# Mutations in a nanobody directed at a NATD1-like protein

The target was the NATD1-like protein of Thoracicalcarea.

Target sequence: MLTRAAARAGRGQIQQSLMSSAASDLSERQQLTVKHDLDSCELLIEMPGSDAKAYLQYDHGPDGVVDLQHTVVPESFRGKGVAKILAKAAFDYVVEQDLKMKLSCWYLQKYIKDNPSSEHVARVVE

Starting nanobody: DVQLVESGGGLVQPGGSLRLSCAASESIVSLYPMAWYRQGPGEQRELVAVILIKGTTEYADSVKGRFTISRDNAKNMVYLLMSNLRPEDTAVYYCNRIRKGPWGQGTQVTVSS

Structure prediction before any mutation:
Amino acid sequence: MLTRAAARAGRGQIQQSLMSSAASDLSERQQLTVKHDLDSCELLIEMPGSDAKAYLQYDHGPDGVVDLQHTVVPESFRGKGVAKILAKAAFDYVVEQDLKMKLSCWYLQKYIKDNPSSEHVARVVE
Amino acid sequence: DVQLVESGGGLVQPGGSLRLSCAASESIVSLYPMAWYRQGPGEQRELVAVILIKGTTEYADSVKGRFTISRDNAKNMVYLLMSNLRPEDTAVYYCNRIRKGPWGQGTQVTVSS
Repeated sequence: MLTRAAARAGRGQIQQSLMSSAASDLSERQQLTVKHDLDSCELLIEMPGSDAKAYLQYDHGPDGVVDLQHTVVPESFRGKGVAKILAKAAFDYVVEQDLKMKLSCWYLQKYIKDNPSSEHVARVVE
Repeated sequence: DVQLVESGGGLVQPGGSLRLSCAASESIVSLYPMAWYRQGPGEQRELVAVILIKGTTEYADSVKGRFTISRDNAKNMVYLLMSNLRPEDTAVYYCNRIRKGPWGQGTQVTVSS
């Protein structure tokens, strides 16, 4: 488990629907919706019937660099591939906005090493 | 260090329109997501609209279809076109980069008969 999470909600929050994985398996993890809370700078997954959430916290820095800071997955989410879903969503956001990224989160450093993609790797900065 | 000056507010009847402007003292509008927030009486400041660096826009559900955020990168300006205004839109409106300070003074929008 990476860290524990607390439920968060913001007034007037803006969210994006989960994009389905391209040609990936139709496993339990594809039933999880990734929401993008732009105001709090979080990508998050909520479980139906629970106030717990998993999230990835980031911050927009200068010069088009996004600092991907923390990935937090509660124990109740363990074993569902949630951290991988959040990581992919974060990297896809960076690519979609044509940004660069700093991987302050150790899980994301591991993720990109284990799941290299030329477009993601090319956007990593120190 | 960054100064933000909001303008264009005023008193308007329900169903009316206003265009808000935001001037930034530094060239930040092309480098950060920019947003409009509002704060009604006794309420917390809430996000209304966002324009992302590549130009994608997102809106709070309460204003979708009525408000349009835009920007002029060359003039370092952000705008909010508000249409079909309702009394519930009454608030002080602020612009800023997401999760950054400091805040400007805001511009008052009052929707009333």

All structures and effects on binding were predicted by computation, and none was measured experimentally.

## Trial 1: L31S, I53V and I98N

The binder mutations L31S, I53V and I98N (numbered sequentially along the chain) were together predicted to boost binding. In CDR3, Ile98 had packed against target Leu38 and Asp39, whereas Asn98 hydrogen-bonded to the Leu38 backbone. In CDR2, Val53 kept the contact with target Leu99 and added a backbone hydrogen bond to target Gln97, while CDR1 position 31 lost a marginal contact.

The pose shifted, and binder Arg99 traded packing on target Ser40 and Cys41 for a salt bridge with Asp39. The mutations' contributions could not be separated here, and all three were carried forward as the working design.

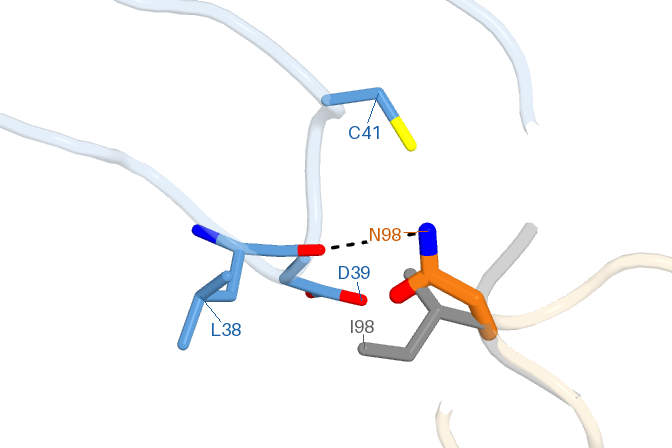
I98N near target Leu38, Asp39 and Cys41, with the old side chain gray, the new one orange and target residues blue. Here and below, any dashes link polar atoms that lie close in one sampled model; only those that persist from model to model count as bonds in the text.

## Trial 2: L52M and G55L

The CDR2 pair L52M and G55L came out far behind in the prediction. Binder Leu52 had bridged target Leu38 and Gln97, while Gly55 had no stable contact. The variant could not be placed reliably, leaving the cause unresolved.

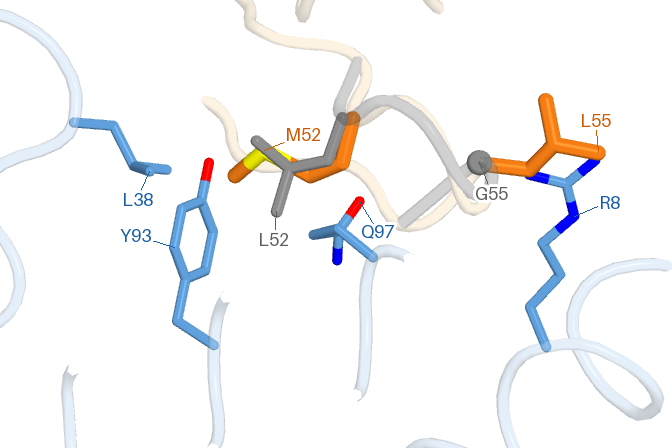
L52M and G55L overlaid on the earlier pose, with target Leu38, Tyr93 and Gln97.

## Trial 3: Y32H

Y32H was inferior by the score. In CDR1, Tyr32 had rested on target strand residues His60 and Gly61. Histidine hydrogen-bonded to both backbones but packed only against His60. As the pose shifted, binder Glu58 left target Leu38 and binder Lys100 lost its hydrogen bond to the His60 backbone, perhaps outweighing the new bonds.

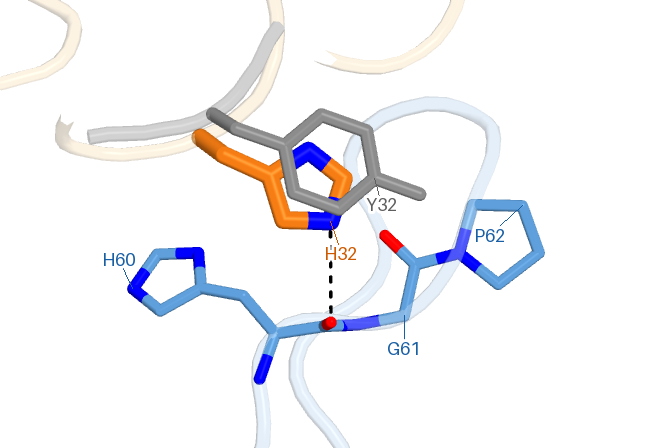
Y32H beside target His60, Gly61 and Pro62.

## Trial 4: Y32F and K54Y

Combining Y32F with K54Y was predicted to diminish binding sharply. Binder Lys54 had lain against target Gln97 and Asp98, with a backbone hydrogen bond to Gln97. The mutations put a bulky ring there and removed the hydroxyl of binder Tyr32, but without a dependable pose neither could be singled out.

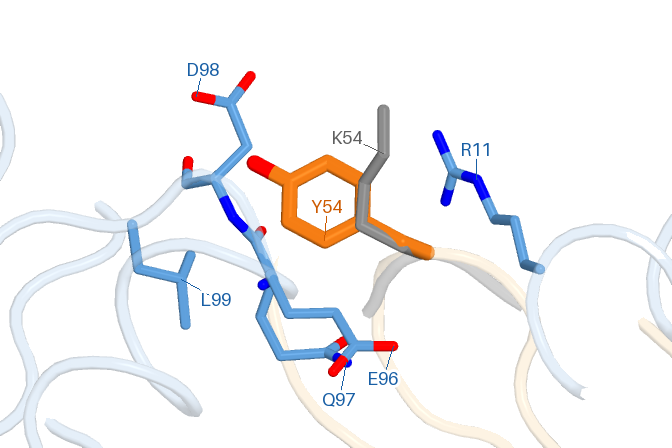
K54Y overlaid on the earlier pose, near target Glu96, Gln97 and Asp98.

## Trial 5: V53A, K54R and E58D

V53A, K54R and E58D together were far inferior by the score, and no trustworthy pose emerged. Shortening binder Val53 and Glu58 may have withdrawn them from target Leu99 and Leu38, respectively, although the larger arginine could also have contributed.

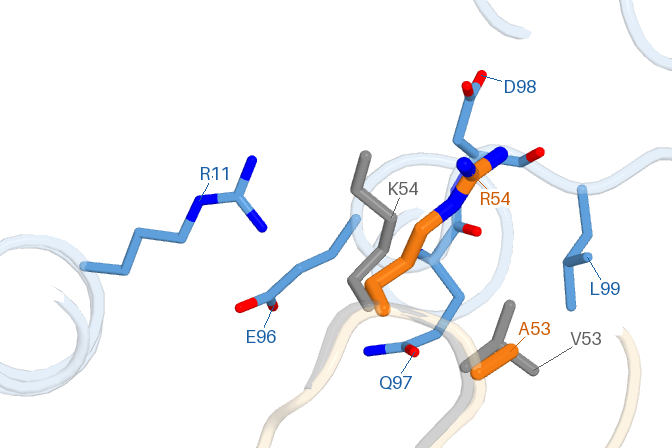
K54R and V53A overlaid on the earlier pose, near target Gln97, Asp98 and Leu99.

## Trial 6: Y32R, N98L and R99E

With Y32R, N98L and R99E, the nanobody came out behind in the prediction. It adopted a different pose, with Arg32 against target Asp63 and Leu98 against target His60. The hydrogen bond from binder Asn98 and the salt bridge from Arg99 were gone. Glutamate plausibly suited the acidic target Asp39 poorly.

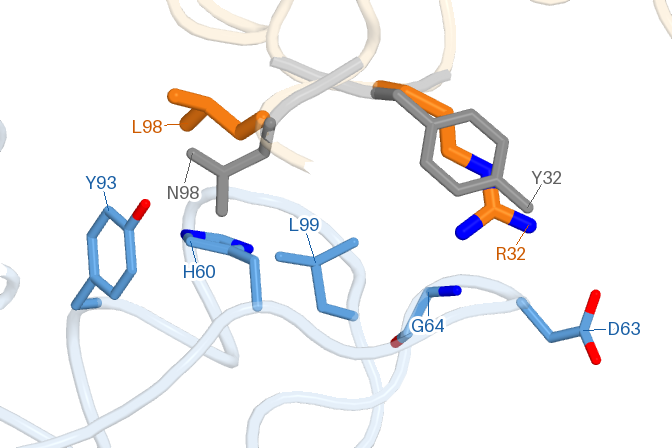
Y32R and N98L near target His60 and Asp63, with the old binder overlaid on the new pose.

## Trial 7: Y32N and P33T

A large loss of binding was predicted for Y32N with P33T. Binder Tyr32 and Pro33 had both leaned on target His60. Replacing their rings with small polar groups may have dismantled that packing, though the variant's placement was too uncertain to tell.

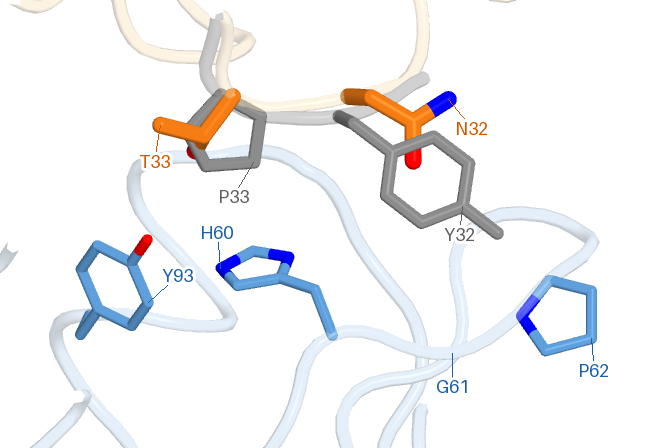
Y32N and P33T overlaid on the earlier pose, near target His60, Gly61 and Pro62.

## Trial 8: V29I

V29I was superior by the score and joined the working design. Neither side chain at this CDR1 position made steady contact with the target. The pose shifted, and binder Lys100 lost its hydrogen bond to the target His60 backbone. The contacts did not explain the gain.

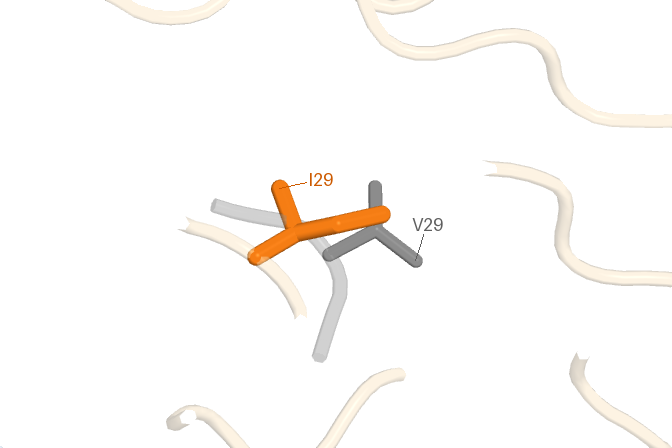
V29I, with no target residue close enough to draw.

## Trial 9: V53I

The reversion V53I fell far behind in the prediction. Isoleucine retained the contacts with target Gln97 and Leu99, but the pose shifted. Binder Tyr32 lost the hydrogen bond it by then made to the target Gly61 backbone, and binder Asn98 no longer packed against target Asp39. The extra carbon may have displaced the nanobody enough to disturb other loops.

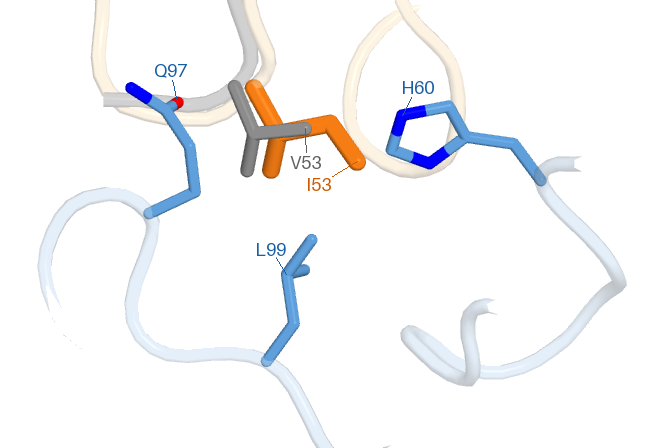
V53I with target His60, Gln97 and Leu99.

## Trial 10: Y32L, T57S and Y59T

Y32L, T57S and Y59T were jointly predicted to diminish binding. In a different pose, binder Leu32 still met target His60 but lacked tyrosine's packing and hydrogen bond at Gly61. Binder positions 57 and 59 had no stable contacts before or after, although indirect effects remained possible.

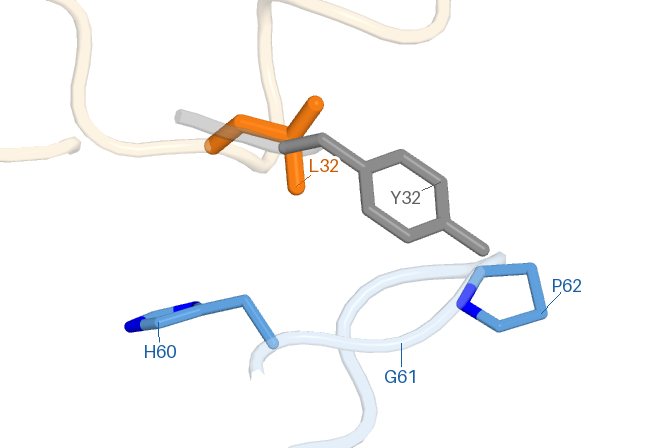
Y32L beside target His60, Gly61 and Pro62.

## Trial 11: L52S

By the score, L52S was greatly inferior. Serine hydrogen-bonded to target Gln97 but gave up leucine's packing on Leu38 and Gln97. In the shifted pose, binder Val53 gained packing on Gln97 while binder Glu58 lost Leu38. A polar bond apparently could not replace the nonpolar bulk.

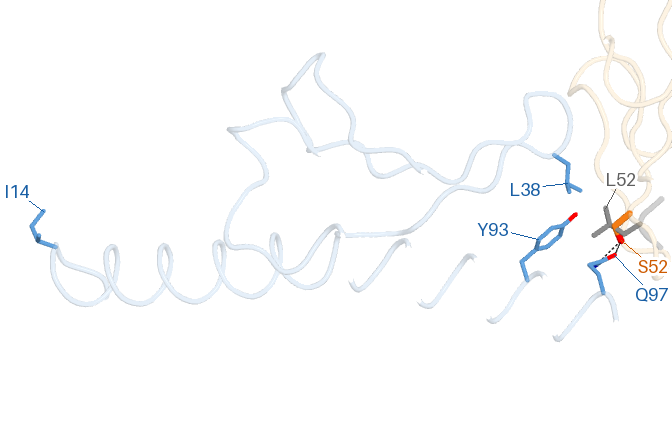
L52S with target Leu38, Tyr93 and Gln97.

## Trial 12: Y59M

Y59M came out about level in the prediction and was not adopted. Neither residue at this CDR2 position engaged the target steadily, consistent with the lack of effect.

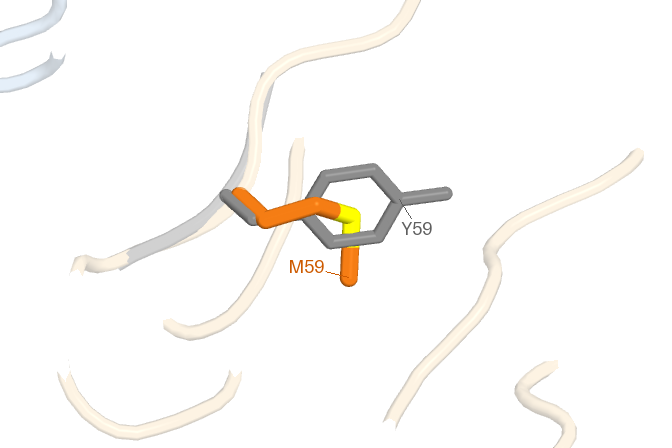
Y59M with the binders overlaid and no target residue near enough to show.

## Trial 13: L52I, K54I and R99G

Together, L52I, K54I and R99G were predicted to diminish binding greatly, and no reliable pose was found. Glycine removed the charge that had paired with target Asp39, while the isoleucines placed branching close to the binder backbone near target Gln97. Any of these could have mattered.

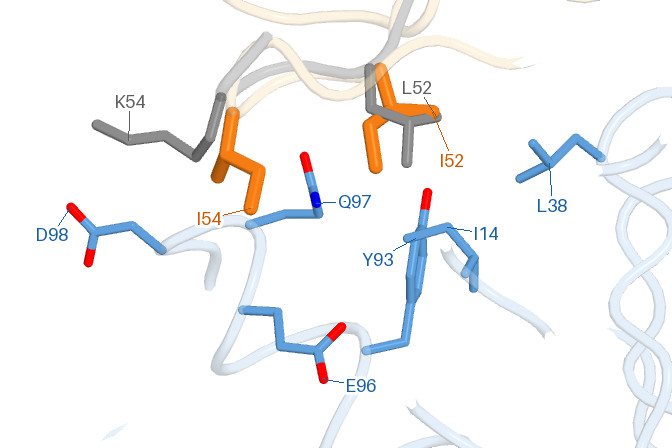
L52I and K54I overlaid on the earlier pose, near target Leu38, Gln97 and Asp98.

## Trial 14: T56S and G101S

T56S with G101S came out ahead in the prediction, and both entered the working design. Binder position 56 only grazed target Gln97 before and after, and position 101 had no stable contact. Target Asp39 lost a hydrogen bond from binder Tyr37 and packing from binder Asn98 and Arg99, though the salt bridge remained. These changes left the improvement unexplained.

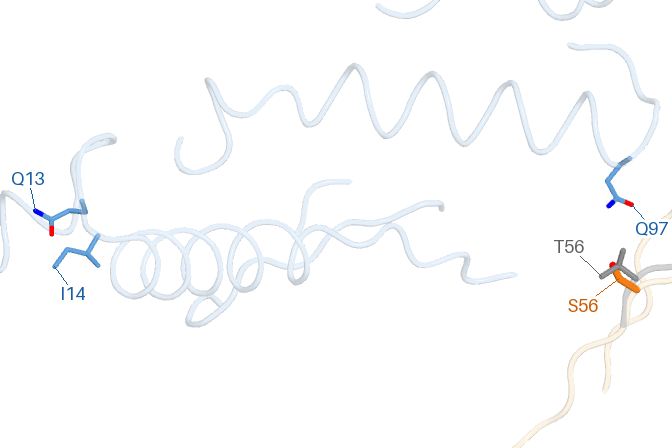
T56S with target Gln13, Ile14 and Gln97.

## Trial 15: K54M

K54M left the score essentially unchanged and was not kept. Methionine reproduced lysine's backbone hydrogen bond to target Gln97 and its packing on Gln97 and Asp98. This suggested that a long, flexible side chain sufficed without the positive charge.

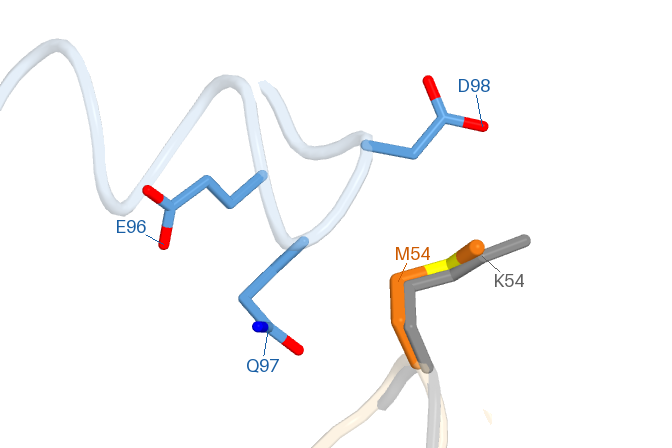
K54M with the binders overlaid, beside target Glu96, Gln97 and Asp98.

## Trial 16: K100D

K100D was far inferior by the score. In CDR3, Lys100 had formed a salt bridge with target Asp59. The variant had no dependable pose, but losing that pairing and introducing a like charge was a probable cause.

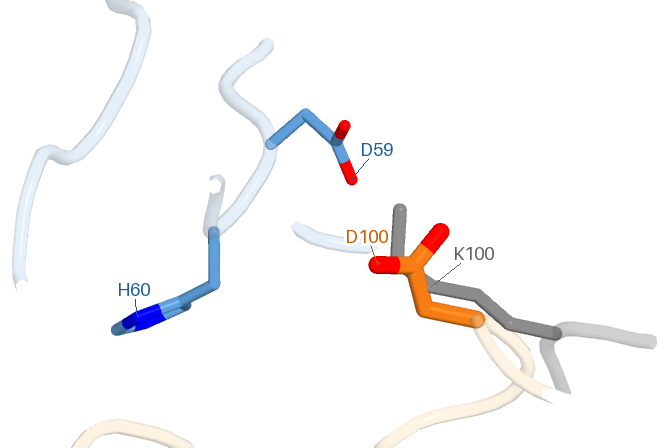
K100D overlaid on the earlier pose, near target Asp59 and His60.

## Trial 17: Y32S and S56K

The prediction put Y32S with S56K behind the working design. Binder Ser32 only brushed target His60 and lost Gly61, while binder Lys56 made no stable contact. Binder Arg97 gained a hydrogen bond to the His60 backbone, which apparently did not compensate.

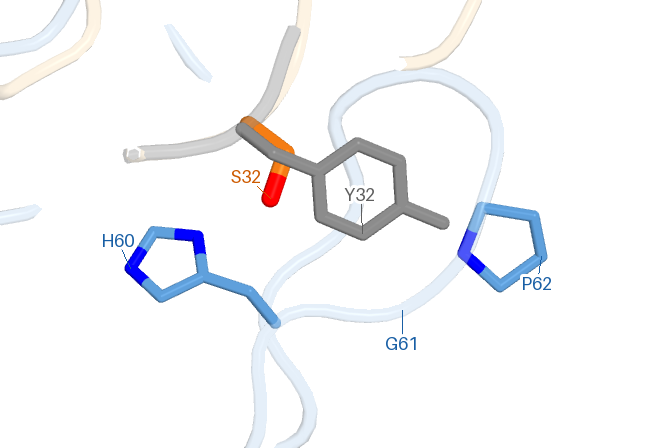
Y32S beside target His60, Gly61 and Pro62.

## The final design

The best design came from trial 14 and carried V29I, L31S, I53V, T56S, I98N and G101S. It was far superior to the start by the score, and its interface was predicted with confidence.

Final nanobody: DVQLVESGGGLVQPGGSLRLSCAASESIISSYPMAWYRQGPGEQRELVAVILVKGSTEYADSVKGRFTISRDNAKNMVYLLMSNLRPEDTAVYYCNRNRKSPWGQGTQVTVSS

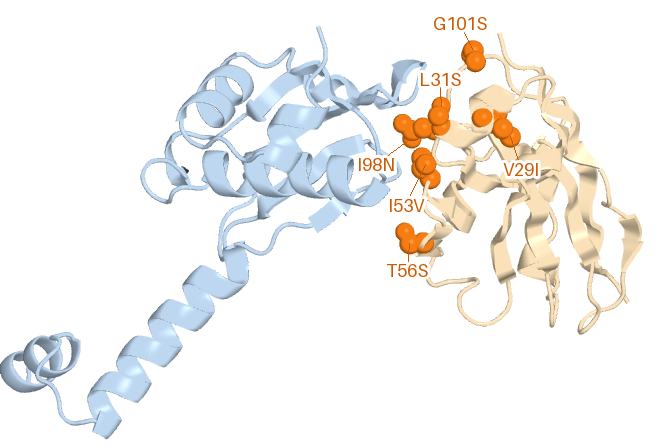
The final complex, with the target pale blue, the binder pale orange and side chains that differ from the start as orange spheres.

## What the predictions favored

The predictions favored positive charges in CDR3, with Arg99 facing target Asp39 and Lys100 facing target Asp59, although only Lys100 was tested alone. In CDR1, they favored Tyr32 against target His60 and Gly61, with binder Pro33 alongside. Every variant lacking that tyrosine fell behind, but only Y32H isolated the position.

CDR2 fared best with nonpolar Leu52 between target Leu38 and Gln97, compact Val53 against target Leu99, and a flexible lysine or methionine at position 54. Binder Val50 and Glu58 also covered target Leu38, and framework Leu47 met target Asp39. Small changes away from the main contacts helped as well, for unclear reasons.

The clearest changes to avoid, according to the predictions, were an acidic residue at binder position 100, a small polar one at 52, added bulk at 53 and loss of the tyrosine at 32.